The surface that the minibinder covered on its target, a thioredoxin domain-containing protein from Bacillota, consisted mainly of a helix bearing both charged and aliphatic side chains, together with loops presenting a tryptophan and a methionine.

Target sequence: MKKLHNKEEMEQVITRPGIHMFLFTAPWCGDCLYIKPFLPELEKKYDDQMDFYEFDRDECLDLAIELGIMGIPSFVAYENGKQISSFISSLRKTKTEIEQYFDQTIEQGGNASC

Starting binder, 72 residues: PSYGEHYEAFFKRMIAKLAELIREKGDKALLAELMRVKRLAKAFTDEDWDHVHDNEEFMRDLARVIRKLKNQ

Predicted structure:
Amino acid sequence: MKKLHNKEEMEQVITRPGIHMFLFTAPWCGDCLYIKPFLPELEKKYDDQMDFYEFDRDECLDLAIELGIMGIPSFVAYENGKQISSFISSLRKTKTEIEQYFDQTIEQGGNASC
Amino acid sequence: PSYGEHYEAFFKRMIAKLAELIREKGDKALLAELMRVKRLAKAFTDEDWDHVHDNEEFMRDLARVIRKLKNQ
């Protein structure tokens, strides 16, 4: 997963075509460590449908505040320069829950419903 | 729960940054809302920080401040 460091990098990404999935984490976060082993599998599974990027929430505080990232790990998705979905909480997220969120995001994105 | 020090550091930084942003906008009512949240957090013990996400009053009130700031 490609690591980004500021809002400007995010702004450059979201102008590109497709769905862009942003993960907010921190290295000290136990629930973030819980999802880390299965993230590569999810990236591979959804590679044809979205791009993946990671932020350290503590390094990017202003962006985290703007997006309301009050808990980690959290996901925010963009398409056509606009936020189309989010999965923001402090709760541990299972692989199945993240897959369901990605599937819902894909359903909202593309040319299928909007 | 063993990560209370990280939560404390993050939320204190968030509250400080929000206060800065709200003062720049001159929204005295919203600043007063944030100061109440800050006072609540000032009383938190280490255990309170370990379980901060379960504190409904703190999380709700802080989220509300963020939403209001985003709406201008």
């Amino acid at each position: 997963m490609k690591k980004l460091h500021n809002k400007e990098e995010m702004e450059q990404v979201i102008t590109r075509p497709g769905i862009h999935m942003f993960l907010f984490t921190a290295p000290w976060c136990g629930d973030c460590l819980y999802i880390k082993p299965f993230l590569p599998e999810l990236e591979k599974k959804y590679d044809d449908q979205m791009d993946f990027y990671e932020f350290d929430r503590d390094e990017c505080l202003d962006l985290a505040i703007e997006l309301g990232i009050m808990g980690i790990p959290s996901f925010v998705a963009y398409e056509n320069g606009k936020q189309i979905s989010s999965f923001i909480s402090s709760l541990r997220k299972t692989k199945t829950e993240i897959e369901q969120y990605f599937d819902q995001t894909i359903e909202q994105g593309g040319n299928a419903s909007c | 729960p063993s990560y209370g020090e990280h939560y404390e550091a993050f939320f204190k930084r968030m509250i400080a940054k929000l206060a800065e942003l709200i003062r720049e906008k001159g929204d005295k009512a919203l600043l007063a809302e944030l100061m109440r949240v800050k006072r609540l957090a000032k009383a938190f013990t280490d255990e309170d920080w370990d379980h901060v996400h379960d504190n409904e009053e703190f999380m709700r009130d802080l989220a509300r401040v963020i939403r209001k700031l985003k709406n201008q």

All structures were computed, and each verdict on binding was a prediction drawn from a modelled interface rather than a measurement. The binder's first helix ran from target Trp28 across the stretch between Arg57 and Ile65, while its third and fourth helices met target Met70. Each step was made on, and compared with, the working design, meaning the best variant so far.

In predicted binding, the Phe10→Pro variant was severely impaired. Phe10, in the binder's first helix, had rested against target Arg57 and Leu61, and the variant could not be placed reliably. Proline probably both removed that packing and disturbed the helix.

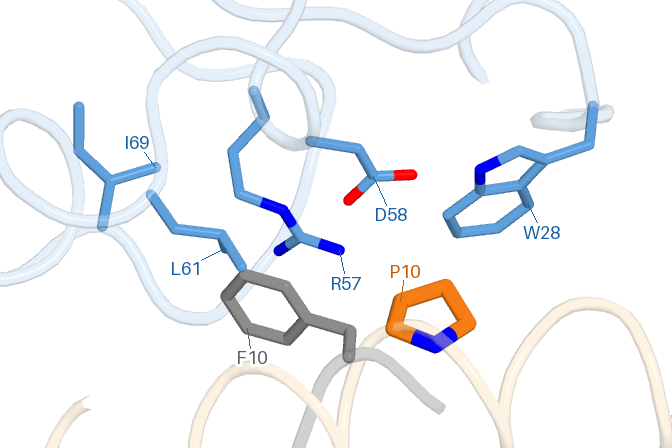
Phe10→Pro, with the old side chain in gray, the new one in orange, and target residues including Arg57 and Leu61 in blue. Only one of the repeated predictions is pictured each time, with dashes for its possible hydrogen bonds; the text follows the consensus of the predictions, so the two can differ.

Introducing Leu62→Ile produced no appreciable shift in predicted binding. Either side chain reached target Met70 from the fourth helix, suggesting some tolerance of aliphatic shape. Leucine was retained.

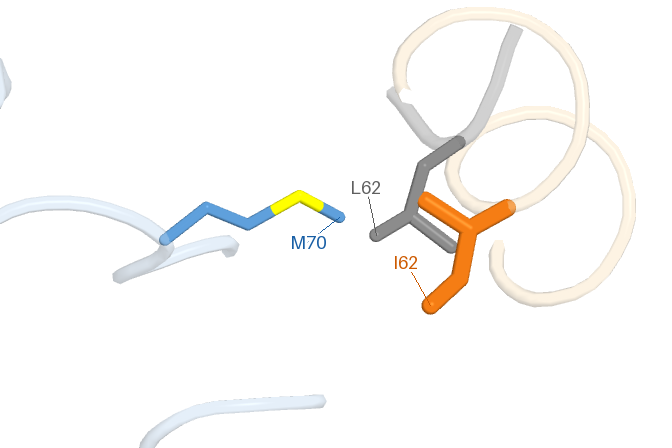
Leu62→Ile beside target Met70.

With Phe10→Asp swapped in, the design ended up a far weaker predicted binder. No dependable pose emerged. A carboxylate might in principle pair with target Arg57, but apparently could not replace a ring that also covered Leu61.

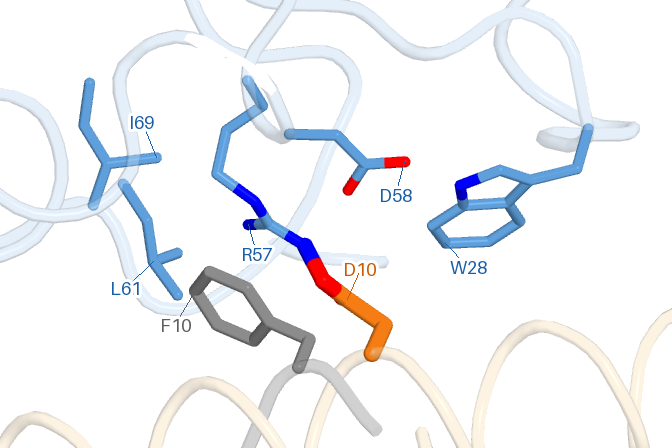
Phe10→Asp near target Arg57, Asp58 and Leu61.

The Phe10→Arg variant was predicted to bind much less strongly than the working design, and its position on the target was uncertain. Since neither charge served here, the site probably favored a nonpolar side chain.

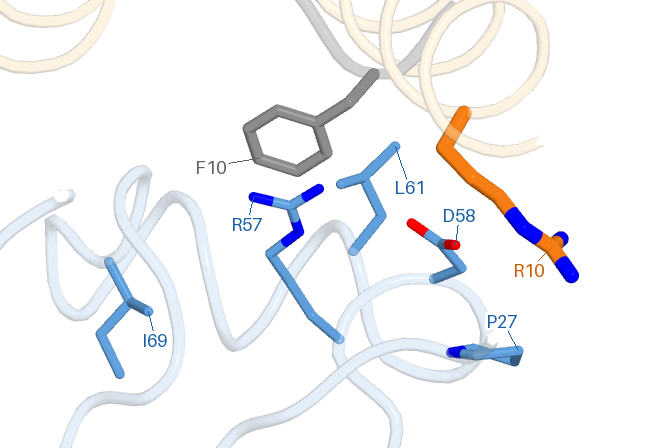
Phe10→Arg near target Arg57, Asp58 and Leu61.

In modelled binding, the Leu40→Lys variant was essentially unchanged. Neither residue made lasting contact with the target from this second-helix position, and the substitution was not kept.

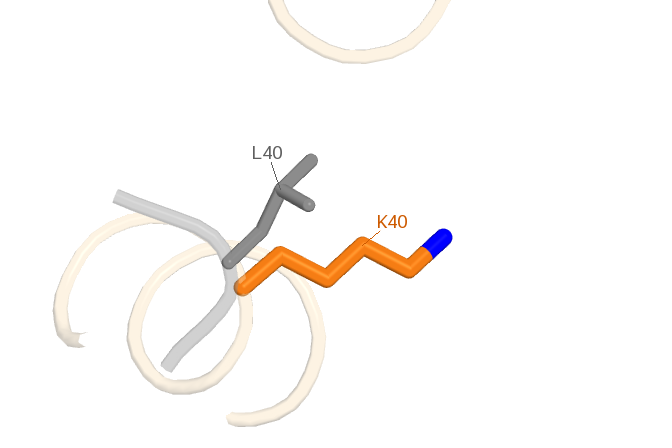
Leu40→Lys, with no target residue close enough to be drawn.

Introducing Met14→Gln brought a steep decline in predicted binding. Met14, in the first helix, had lain against target Ile65. The variant gave no trustworthy pose, but glutamine is similar in length to methionine, so its polar amide was the likely difficulty beside a hydrophobic partner.

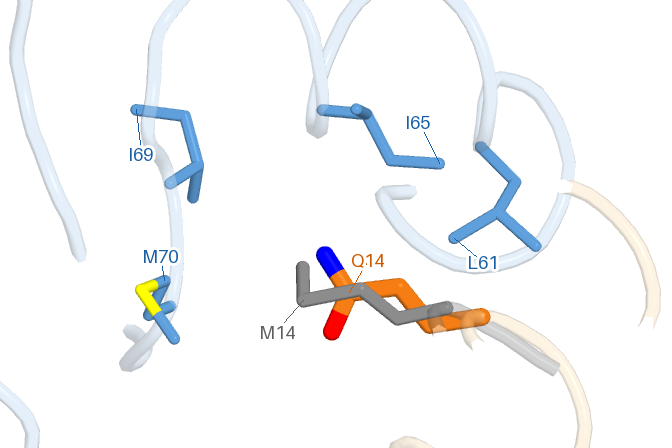
Met14→Gln among target Leu61, Ile65, Ile69 and Met70.

Swapping in Phe11→Ile left a weaker predicted binder. The ring had leaned on target Met70 from the first helix. The shorter, branched isoleucine may have filled that space less well, although the model was too uncertain to show this.

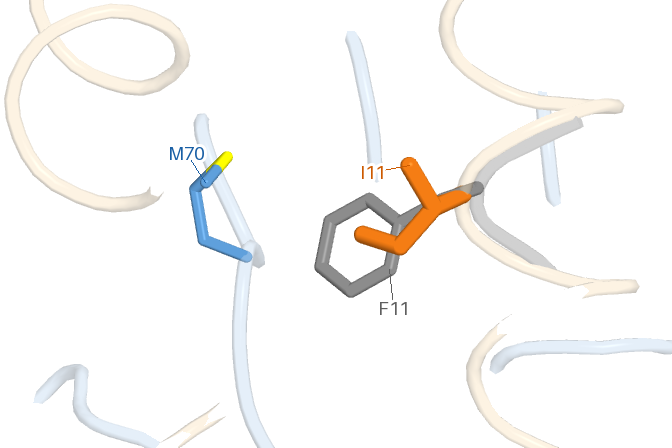
Phe11→Ile beside target Met70.

The Phe10→Leu + Ile66→Trp variant was computed to bind less strongly than the working design. It shrank the side chain facing target Arg57 and Leu61 and enlarged a fourth-helix partner of target Met70. With no reliable pose and neither substitution tried alone, the loss could not be assigned to either.

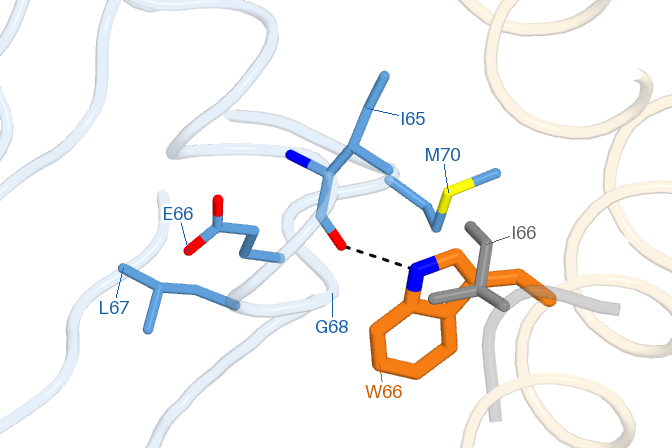
Ile66→Trp near target Ile65, Glu66 and Met70.

As to predicted binding, the Met59→Ile variant was about the same. Isoleucine preserved this fourth-helix contact with target Met70, as might be expected of a nonpolar residue of similar volume. Methionine stayed.

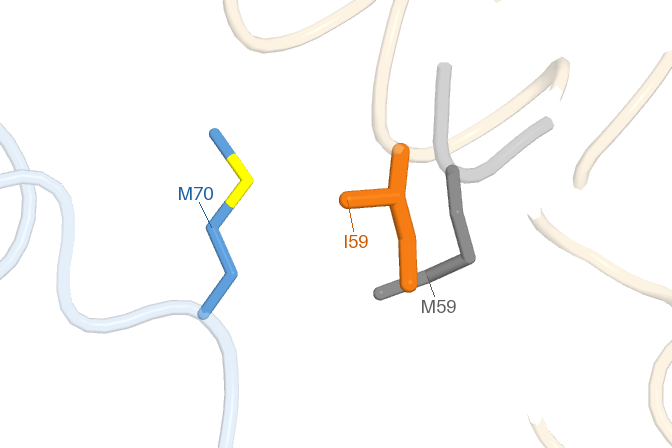
Met59→Ile beside target Met70.

Introducing His53→Leu lowered predicted binding. From the third helix, His53 had hydrogen-bonded to the backbone of target Met70 and touched Ser90. The variant lacked a convincing pose, and a purely hydrocarbon side chain may have been ill suited to these polar loop groups.

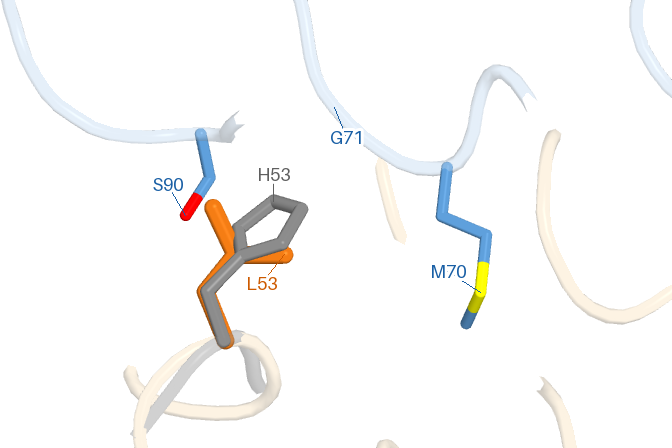
His53→Leu near target Met70, Gly71 and Ser90.

With Lys17→Arg in place, the design became a far stronger predicted binder. Lysine, in the first helix, had formed a salt bridge with target Asp62 and lain against Asp62 and Ile65. Arginine kept the bridge while packing against Leu61 and Ile65. Its longer reach and flat guanidinium group plausibly made it easier to pair with the acid while covering the neighboring hydrophobic surface. The substitution entered the working design.

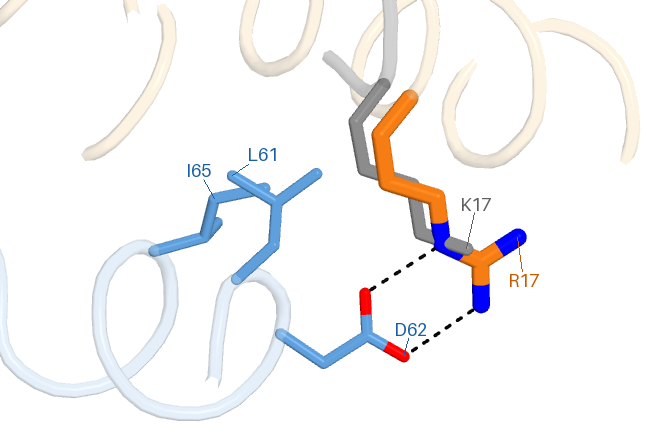
Lys17→Arg with target Leu61, Asp62 and Ile65.

The Leu18→Ser + Lys42→Asp variant was predicted to bind more strongly than the working design. Leu18, in the first helix, had pressed on target Ile65, which serine only grazed; position 42, in the second helix, had no persistent target contact before or after. Elsewhere, binder Phe10, Met14 and Arg17 gained packing with target Ala64, Met70 and Asp62, respectively, while binder Ile66 and Lys70 lost theirs with target Met70 and Glu66. The first helix may have settled more closely, but neither substitution could be credited alone. Both were carried forward.

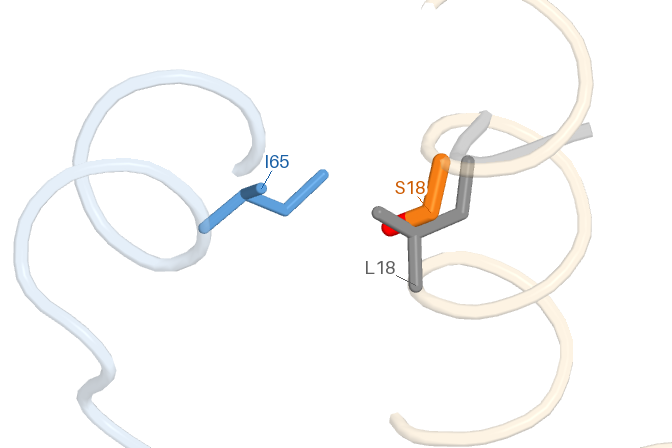
Leu18→Ser beside target Ile65.

In computed binding, the His6→Val + Tyr7→Asp variant was greatly impaired. Both original first-helix residues had contacted target Trp28. Valine still did, whereas aspartate found no stable partner. Binder Phe10 also lost target Ala64, and the hydrogen bond from binder His53 moved from the Met70 backbone to target Ser90. Exchanging a ring for an unpaired charge may have been costly, although valine could also have contributed.

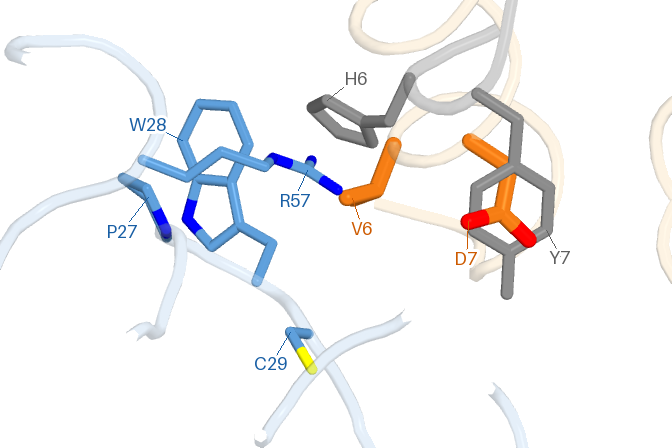
His6→Val + Tyr7→Asp near target Trp28 and Arg57.

Introducing Tyr7→Glu gave an improvement in predicted binding. Glutamate maintained tyrosine's contact with target Trp28 and added a salt bridge to target Arg57. Having one more methylene than aspartate probably allowed it to do both. The gain came even though binder His53 lost its hydrogen bond to the target backbone, and Glu7 was adopted.

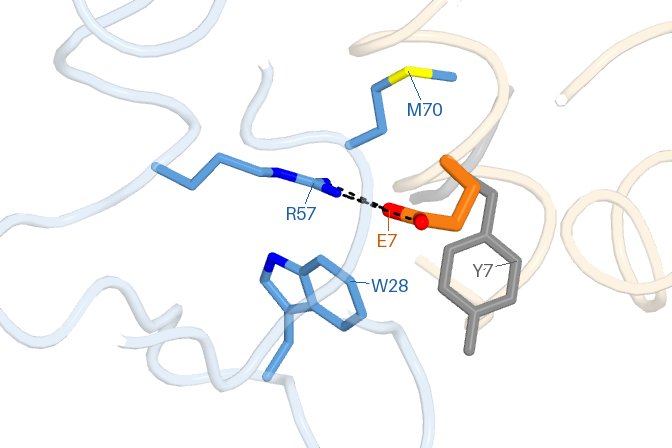
Tyr7→Glu with target Trp28, Arg57 and Met70.

Swapping in Met59→Phe yielded a weaker predicted binder. The ring still met target Met70, while binder Phe10 gained contact with target Asp58 and binder His53 a hydrogen bond to target Ser90. These contacts did not explain the decline, though the earlier tolerance of isoleucine hinted that the ring was too bulky.

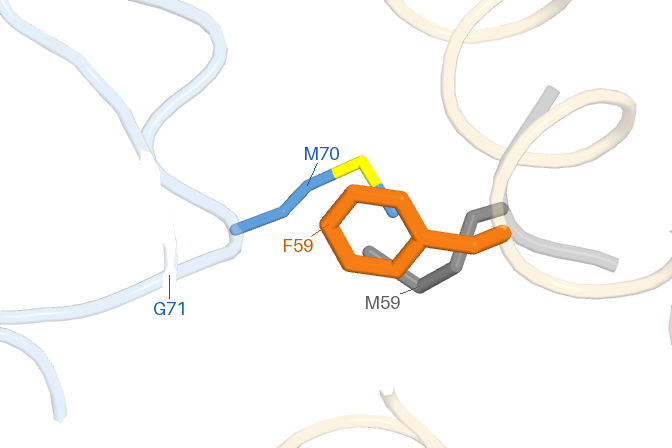
Met59→Phe near target Met70 and Gly71.

The Arg13→Leu + Arg17→His variant was predicted to bind far less strongly than the working design. In the first helix, Leu13 still touched target Leu61 but lacked arginine's hydrogen bond to the Asp58 backbone. His17 retained only target Ile65, giving up Leu61 and the salt bridge to Asp62. Binder Phe10 and Ile66 also parted from target Ala64 and Ile65. Removing both polar links was a likely cause, though the share of each substitution was unresolved.

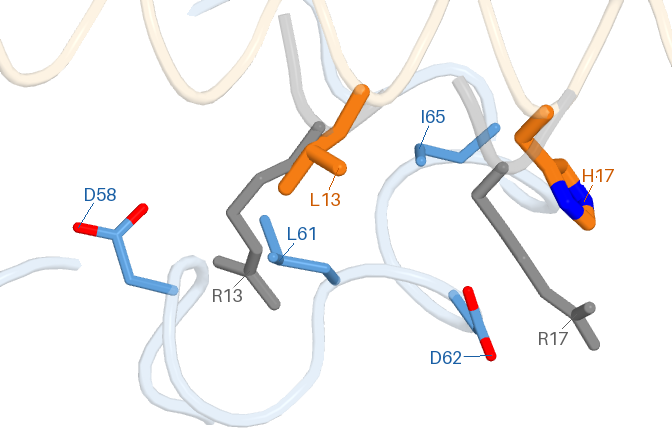
Arg13→Leu + Arg17→His with target Asp58, Leu61, Asp62 and Ile65.

Predicted binding was impaired in the His6→Leu + His53→Asn variant. Like the histidines they replaced, Leu6 contacted target Trp28 and Asn53 target Ser90, while binder Phe10 exchanged target Ala64 for Asp58. So similar a set of contacts offered no clear explanation and singled out neither substitution.

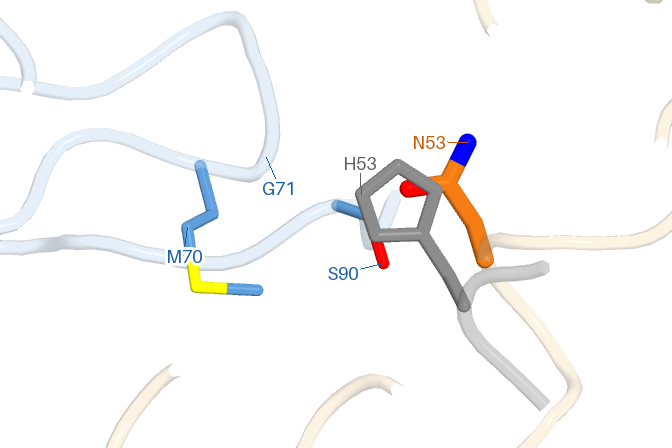
His53→Asn near target Met70, Gly71 and Ser90.

Introducing Ser18→Leu + Leu21→Met left predicted binding about where it was. Leu18 restored full contact with target Ile65, and Met21, further along the first helix, brushed that residue where Leu21 had made no regular contact. Binder Lys70 gained a hydrogen bond to the backbone of target Glu66, but binder Ala63 and Ile66 lost target Met70 and Ile65. These changes may have offset one another, and the pair was not kept.

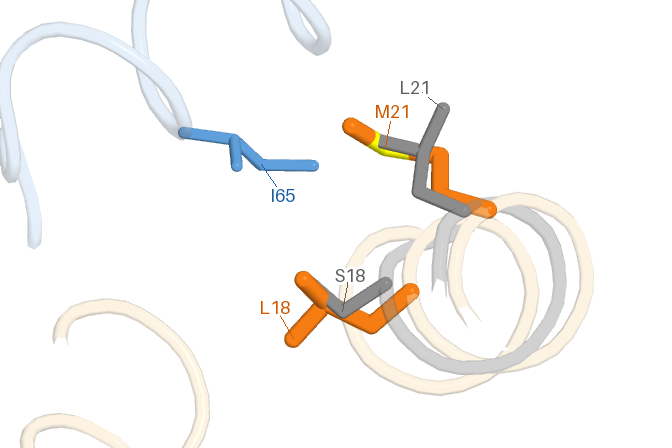
Ser18→Leu + Leu21→Met beside target Ile65.

With Ala32→Lys swapped in, the variant was expected to bind much like the working design. Neither side chain engaged the target steadily from the second helix, and alanine remained.

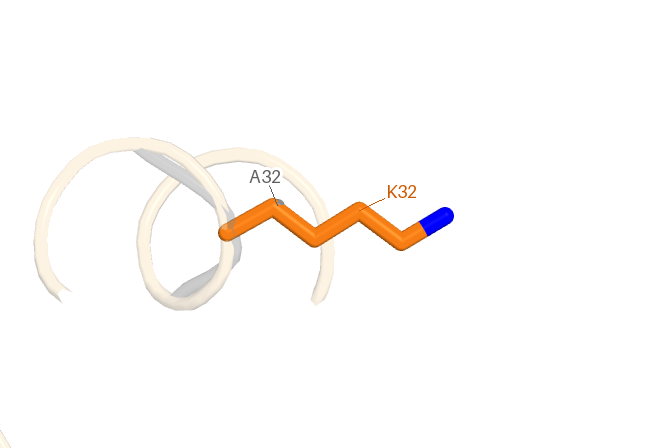
Ala32→Lys, with no target residue near enough to be shown.

The best design overall carried Tyr7→Glu + Lys17→Arg + Leu18→Ser + Lys42→Asp. Its interface was modelled with confidence, and its predicted binding was far better than that of the starting binder.

Final sequence: PSYGEHEEAFFKRMIARSAELIREKGDKALLAELMRVKRLADAFTDEDWDHVHDNEEFMRDLARVIRKLKNQ

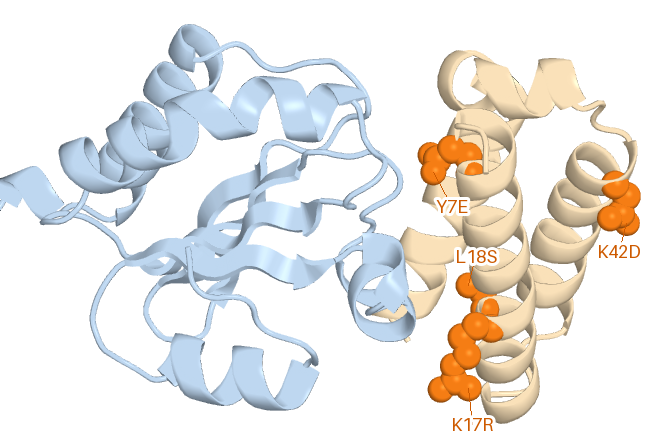
The final complex, with the target in pale blue, the binder in pale orange, and side chains that differ from the start as orange spheres.

Taken together, the predictions favored a binder whose first helix combined a hydrophobic center with charged flanks. At the center, Phe10 covered target Arg57, Leu61 and Ala64, Phe11 met target Met70, and Met14 spanned target Ile65 and Met70. The flanks appeared to need long side chains: Glu7 paired with target Arg57 while joining binder Tyr3 and His6 against Trp28, and Arg17 paired with target Asp62. Arg13, never varied alone, supplied a hydrogen bond to the target backbone at Asp58.

Around target Met70, the models favored moderately sized nonpolar residues at binder positions 59 and 62, with His53 beside target Ser90. Ser18 and Asp42 were supported only as a pair, and lysine at position 32 or 40 made little difference. The predictions argued against proline or either charge at position 10, isoleucine at 11, glutamine at 14, leucine at 53 and phenylalanine at 59. They also disfavored the paired substitutions that put a short acid at position 7, removed the arginines at 13 and 17, replaced the histidines at 6 and 53, or combined Leu10 with Trp66.